Tuning a three-helix minibinder against a rhodanese domain

The target is a rhodanese domain-containing protein from Planctomycetota, and the sequence used here may be just one domain of it.

Target sequence: MKRMQKVTRIVGLCLVATIGLTGCAAQDGPPITEVKSAAALQEQMAAGVMVIHALDAEHYAKGHVPGAINIDYEKMTPEMLPAEKNKPMVFYCAGGMCPVGRMAANKARSWGYTNVSVYEGGIKDWRAAGMNVEYGSEPRP

The starting design is a minibinder of 63 residues: NQARRDRLEKKFSRKFKRYAWLFYPDNPEEHREEWRRMFREMTEFLRKNGLYDLLEYILRNAQ

Predicted structure:
Amino acid sequence: MKRMQKVTRIVGLCLVATIGLTGCAAQDGPPITEVKSAAALQEQMAAGVMVIHALDAEHYAKGHVPGAINIDYEKMTPEMLPAEKNKPMVFYCAGGMCPVGRMAANKARSWGYTNVSVYEGGIKDWRAAGMNVEYGSEPRP
Amino acid sequence: NQARRDRLEKKFSRKFKRYAWLFYPDNPEEHREEWRRMFREMTEFLRKNGLYDLLEYILRNAQ
Repeated sequence: MKRMQKVTRIVGLCLVATIGLTGCAAQDGPPITEVKSAAALQEQMAAGVMVIHALDAEHYAKGHVPGAINIDYEKMTPEMLPAEKNKPMVFYCAGGMCPVGRMAANKARSWGYTNVSVYEGGIKDWRAAGMNVEYGSEPRP
Repeated sequence: NQARRDRLEKKFSRKFKRYAWLFYPDNPEEHREEWRRMFREMTEFLRKNGLYDLLEYILRNAQ
């Protein structure tokens, strides 16, 4: 049931799309998705998502999402991220108006990571939801 | 250029770290003056340096 009219329209647009496709050898990953609640983050954590605290170690030690690792945005390099580009990752920071988690997520996207999310509510939302908080400078396994 | 953007974002992150403790308060009303100072300093930095996407983000999420 696929009809020629779709092919005709696609041919006209494909000239433009083909040019765009051939021009991107080192392309950003897909757009960042948003984790909209602590409950949604918990579900992804149960599925094995890597959770990344994007502020400095001092703030990480004052409370972080259980099992989160700390990668300070100022020091972040591709070598600190998984070699596997499709590994699911969620970045977060303090929450509210803290853009550093999104900044870190965008940096990862610029390195070709394909499964990047941000938890905009951050540690503020996590605490407000009554979730467990870990403390100290090291993640718990 | 991208290198300039990267340097400004790192500088922004460094400035924000000084205020990040405000997001861990047991009593946020106790620190209203510090919240206003942070908001003014952060938004003014972003505006002055043309980081309007981050400025819009902050304004939208400052609730």

The site centres on a target loop, A94 to C98, and the helix that follows it, which presents P99, V100, R102 and M103. Around this largely nonpolar patch lie H59, Y73 and charged residues such as D72, E74, K107, E120 and K124. The binder's first helix runs along the site, while its second and third helices meet the area around the target's M97 and P99.

All structures and outcomes here are computed rather than measured, with each mutation's effect inferred from a prediction of the complex. Each design is built on the running best and compared with it, and mutated positions always belong to the binder.

1. K to R at position 10 is predicted to have no real effect on binding. On the first helix, lysine rests against the target's E74, and arginine does the same while lying near the like charge of the target's K107. Elsewhere, the binder's Y57 picks up a hydrogen bond to the backbone of the target's C98. One long, positive side chain seems as good as the other here, and K10 stays.

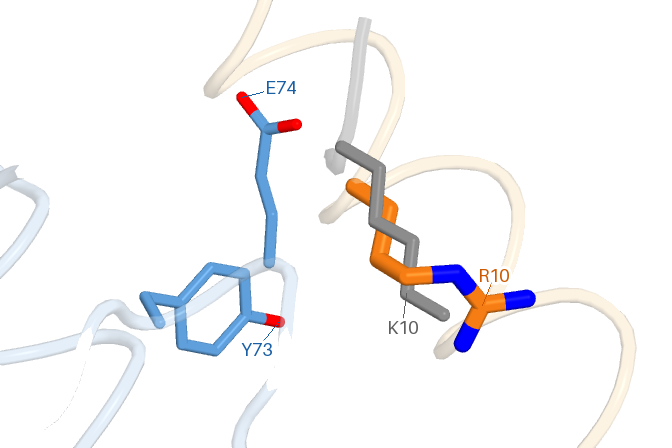
K to R at position 10 beside the target's Y73 and E74, with the old side chain in gray, the new one in orange and target residues in blue. In every panel, a dashed line is a polar contact in that particular model; the text goes by what most predictions agree on, which may be fewer bonds.

2. In the variant with A to L at position 62, modelled recognition of the target is intact. This alanine on the third helix only grazes the target's M97, whereas leucine reaches far enough to pack against it. The two nonpolar side chains are a natural chemical match, but the added contact brings no evident benefit. The starting design remains the running best.

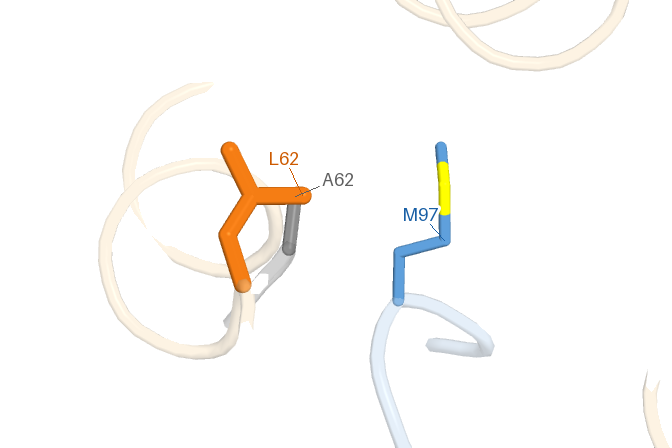
A to L at position 62, shown with the target's M97.

3. For F to M at position 16, predicted affinity is improved. Phenylalanine on the first helix lies against the target's L55 and C98. Methionine keeps C98 and trades L55 for V100. Both residues are hydrophobic, so the gain probably comes from shape: a flexible, unbranched chain can follow the surface where the target's loop turns into a helix more easily than a rigid ring can. M16 is carried forward.

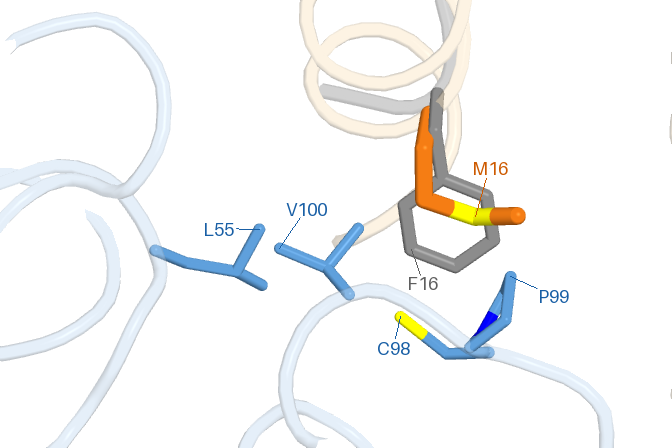
F to M at position 16 among the target's L55, C98, P99 and V100.

4. Y to H at position 57 gives no appreciable change in computed binding. Tyrosine on the third helix touches the target's P99, R102 and E120, and hydrogen-bonds to E120. The shorter histidine keeps only P99, and the binder's Y24 also loses touch with the target's I123. That so much can go at no apparent cost suggests the tyrosine's extra reach contributes little. The mutation is not kept.

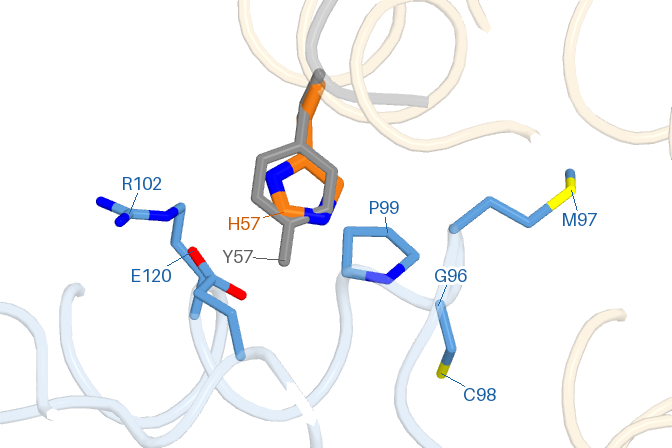
Y to H at position 57, with the target's G96 to P99 stretch, R102 and E120.

5. With F to H at position 12 and F to L at position 39, predicted affinity falls below the running best. F12, on the first helix, covers the target's P99 and M103, but histidine holds only P99. On the second helix, leucine at 39 meets the target's M97 just as phenylalanine does. A polar ring on a nonpolar patch is a plausible cause, though the two mutations are not separated. Both are dropped.

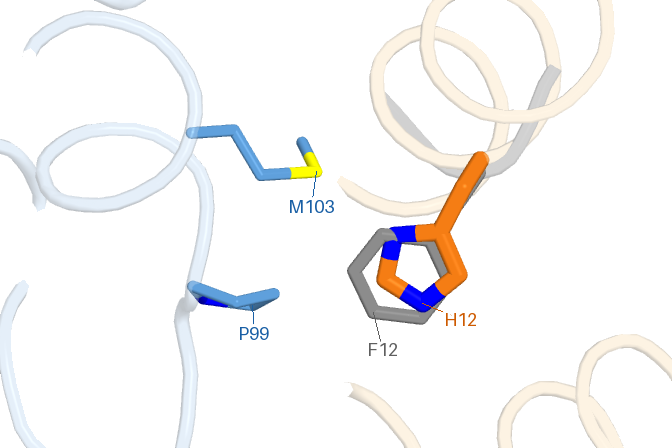
F to H at position 12 next to the target's P99 and M103.

6. L to Y at position 54 is expected to leave binding about where it is. Leucine on the third helix contacts the target's M103. Tyrosine keeps that contact, extends to the target's R102 and hydrogen-bonds to its N106. The binder's F12 and I58 also gain contacts, with the target's V100 and P99 respectively. The interface looks richer without faring better, which the contacts do not explain, and L54 stays.

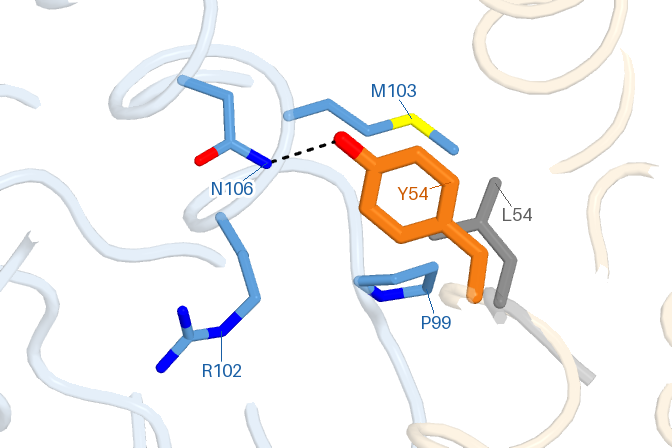
L to Y at position 54, with the target's P99, R102, M103 and N106.

7. With F to L at position 12, predicted recognition of the target is far better. Leucine sits on the same target residues as phenylalanine, P99 and M103, so the visible differences lie elsewhere. The binder's S13 moves from the target's Y73 to E74, forming a hydrogen bond, and the binder's M42 reaches the target's P99. Meanwhile, the binder's Y57 loses its hydrogen bond to the target's E120, and I58 leaves the target's M97. A likely reading is that a smaller side chain, still fully nonpolar, lets the helices settle more snugly onto the site. L12 joins M16 in the running best.

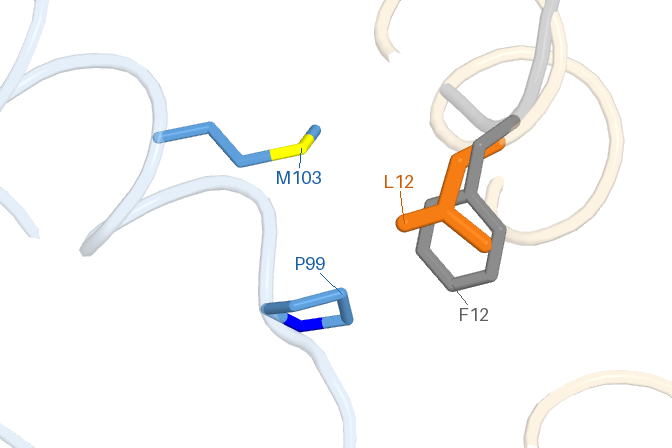
F to L at position 12 against the target's P99 and M103.

8. For L to F at position 12 together with W to M at position 35, computed affinity is severely compromised. Phenylalanine again covers the target's P99 and M103, but the binder's S13 lets go of the target's E74 and M42 lets go of P99, while the earlier contacts of Y57 and I58 return. On the second helix, W35 lies against the target's M97 in the running best, and methionine in its place finds no lasting contact. The restored bulk at 12 and the missing ring at 35 could both contribute. Neither mutation is kept.

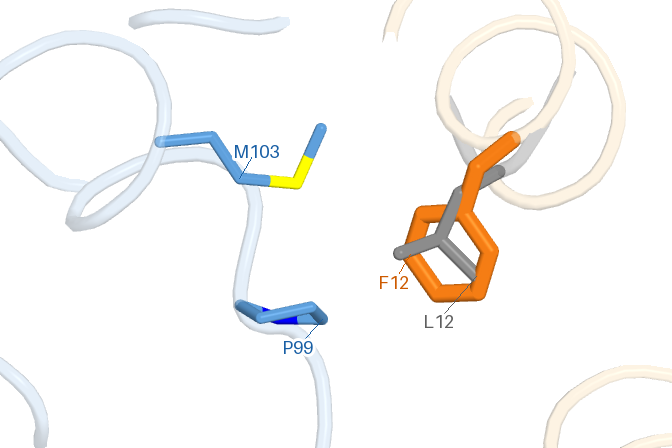
L to F at position 12, shown with the target's P99 and M103.

9. W to V at position 35 plus A to L at position 62 makes a worse binder in the prediction. Valine lacks tryptophan's reach to the target's M97, while position 62 touches M97 with either side chain. The binder also loses the hydrogen bond from S13 to the target's E74 and the salt bridge from R60 to the target's E120, although Y57 regains its hydrogen bond to E120. Leucine at 62 is neutral in design 2, so suspicion falls on the loss of tryptophan, but that comparison uses an earlier background. The running best stands.

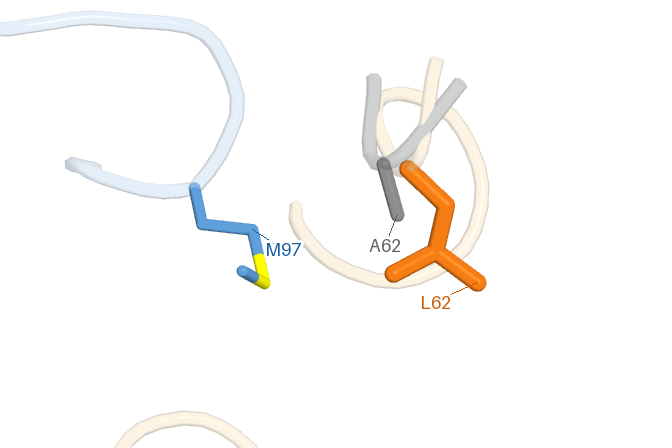
A to L at position 62 beside the target's M97.

10. With F to I at position 23, the modelled affinity of the running best is retained. At the end of the first helix, phenylalanine lies on the target's A94, G95 and K124, whereas isoleucine touches A94 and C98. Small shifts follow elsewhere: the binder's S13 and Y24 lose hydrogen bonds, R14 and Y57 gain them, and M42 slides from the target's P99 to M97. This spot appears to accept either an aromatic or a branched hydrophobic residue. F23 stays.

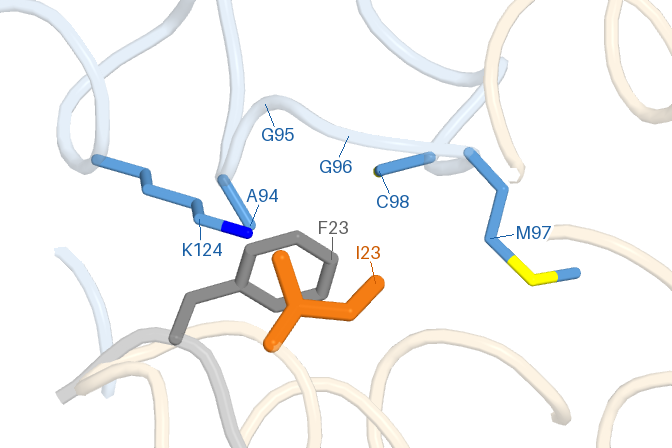
F to I at position 23, with the target's A94 to C98 loop and K124.

11. P to E at position 28 together with Y to H at position 57 is predicted to improve binding. Proline, in the loop after the first helix, has no stable partner on the target, but glutamate forms a salt bridge with the target's K124. Histidine at 57 this time keeps tyrosine's contacts with the target's P99, R102 and E120, and adds a hydrogen bond to E120. The binder's I58 returns to the target's M97, and R60 is no longer close to the like charge of the target's R102. The new salt bridge is an attractive explanation, given the neutral result in design 4, but histidine sits differently here and may also help. Both mutations are carried forward.

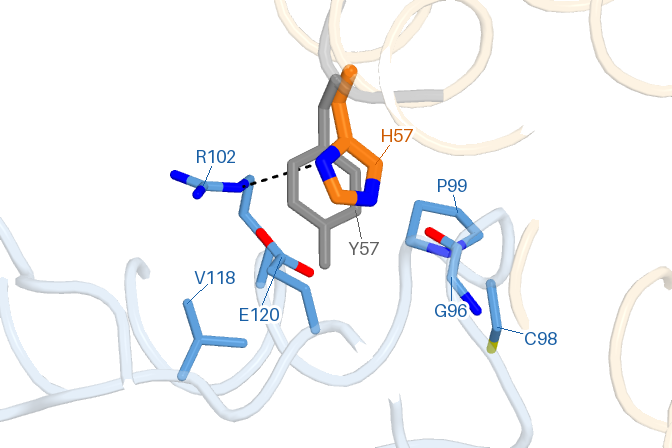
Y to H at position 57, with target residues including P99, R102 and E120.

12. In the variant with E to R at position 28, computed recognition of the target is poorer. Arginine still reaches the target's K124, but it puts positive charge next to positive charge where glutamate makes a salt bridge. The binder's N61 also comes off the target's G96. This single mutation supports the idea that charge matters at this edge of the site, and E28 stays.

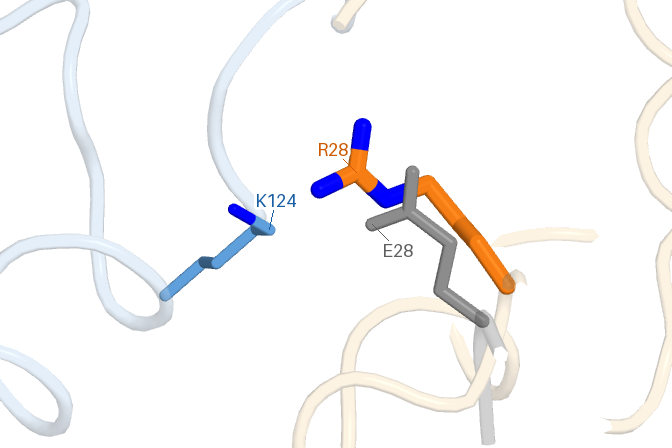
E to R at position 28 beside the target's K124.

13. For L to F at position 12, now on its own, predicted affinity is compromised. Either residue contacts the target's P99 and M103. With the ring, however, the binder's S13 swings from the target's E74 back to Y73, M42 loses the target's P99 and N61 loses G96. New contacts from the binder's K17 and F23 do not make up the difference. This largely mirrors design 7 and strengthens the inference that size at position 12 affects how the whole binder sits. L12 is kept.

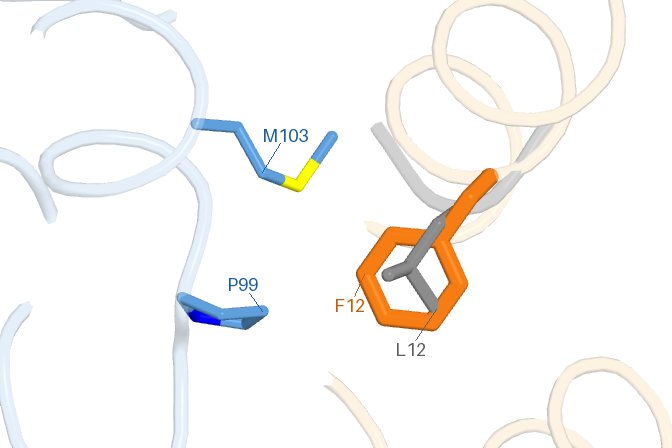
L to F at position 12 over the target's P99 and M103.

14. L to F at position 12 plus L to A at position 46 is modelled as a worse binder. Phenylalanine keeps the usual contacts with the target's P99 and M103, and position 46, on the second helix, has no consistent target contact as either residue. Even so, that helix loses ground: its W35 and F39 leave the target's M97, and M42 leaves P99. Phenylalanine alone already causes a decline, so the alanine's share is unclear. Both mutations are discarded.

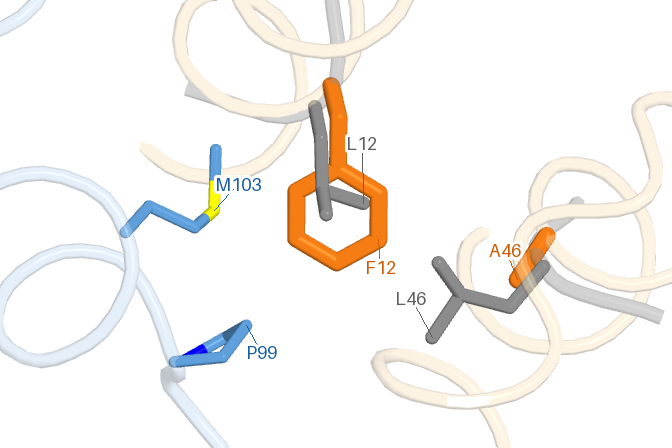
L to F at position 12 and L to A at position 46, shown with the target's P99 and M103.

15. With S to N at position 13, expected affinity is diminished relative to the running best. Serine sits against the target's E74, whereas asparagine contacts Y73 instead. Other parts of the first helix loosen too, as K10 and R14 stop packing on the target's E74 and D6 loses its salt bridge with the target's K107. The larger amide may be too much for a spot where the helix passes close to the target. S13 stays.

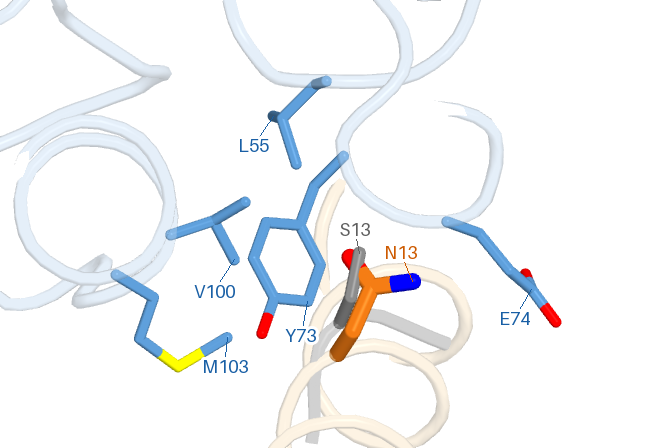
S to N at position 13 among the target's L55, Y73, E74, V100 and M103.

16. E to L at position 9 together with Y to H at position 19 has essentially no effect on predicted binding. Glutamate at 9 lies on the target's Y73 and M103 and hydrogen-bonds to Y73. Leucine keeps the packing and gives up the hydrogen bond, while neither residue at 19 engages the target reliably. Covering that surface may matter more than the hydrogen bond, although offsetting effects cannot be excluded. Neither mutation is carried forward.

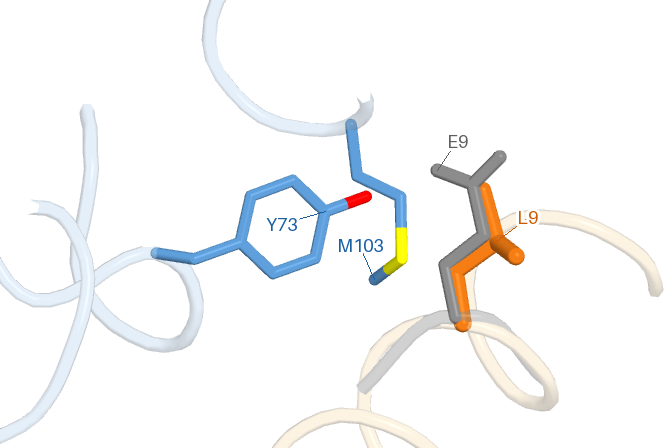
E to L at position 9 beside the target's Y73 and M103.

17. In the variant with Y to D at position 52, computed recognition of the target is intact. This third-helix position makes no sustained contact with the target as either residue, which probably explains why so large a chemical change is tolerated. The binder's W35 slips off the target's M97 without apparent cost, a hint that this contact is not essential in itself. Y52 stays.

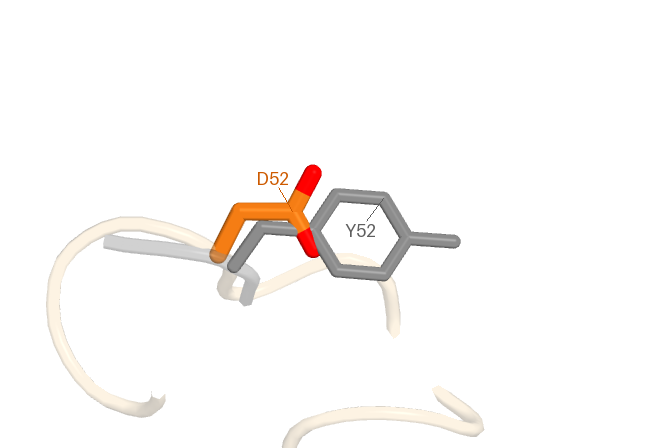
Y to D at position 52, with no target residue near enough to be drawn.

The overall best is design 11, which carries F to L at position 12, F to M at position 16, P to E at position 28 and Y to H at position 57. It is predicted to bind far better than the starting design, and its interface is modelled with confidence.

Final sequence: NQARRDRLEKKLSRKMKRYAWLFYPDNEEEHREEWRRMFREMTEFLRKNGLYDLLEHILRNAQ

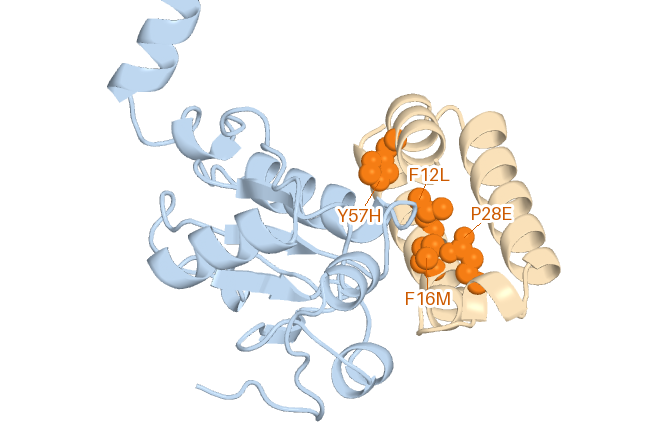
The whole final complex, with the target in pale blue, the binder in pale orange and the side chains that differ from the start as orange spheres.

So what does this target want? The predictions favor moderately sized, nonpolar side chains on its central patch. The clearest case is leucine at binder position 12, against the target's P99 and M103, followed by methionine at 16, against the target's C98, P99 and V100. Phenylalanine does less well at both. The binder's W35, M38, F39, M42 and I58 surround the target's M97, and tryptophan is the safer choice at 35, though it is never replaced on its own.

Around the rim, the predictions favor a small residue at binder position 13, beside the target's E74, and an acidic one at 28, facing the target's K124. The final model also pairs the binder's R14 with the target's E74, K17 with D72 and E74, and D6 with K107, though these binder positions are untested. Binder positions 10, 23, 52, 54, 57 and 62 each tolerate the substitution tried, and extra contacts at 54 or 62 bring no predicted gain. The things to avoid are a ring at 12, phenylalanine at 16, a larger side chain such as asparagine at 13, positive charge at 28 and, more tentatively, a smaller residue at 35.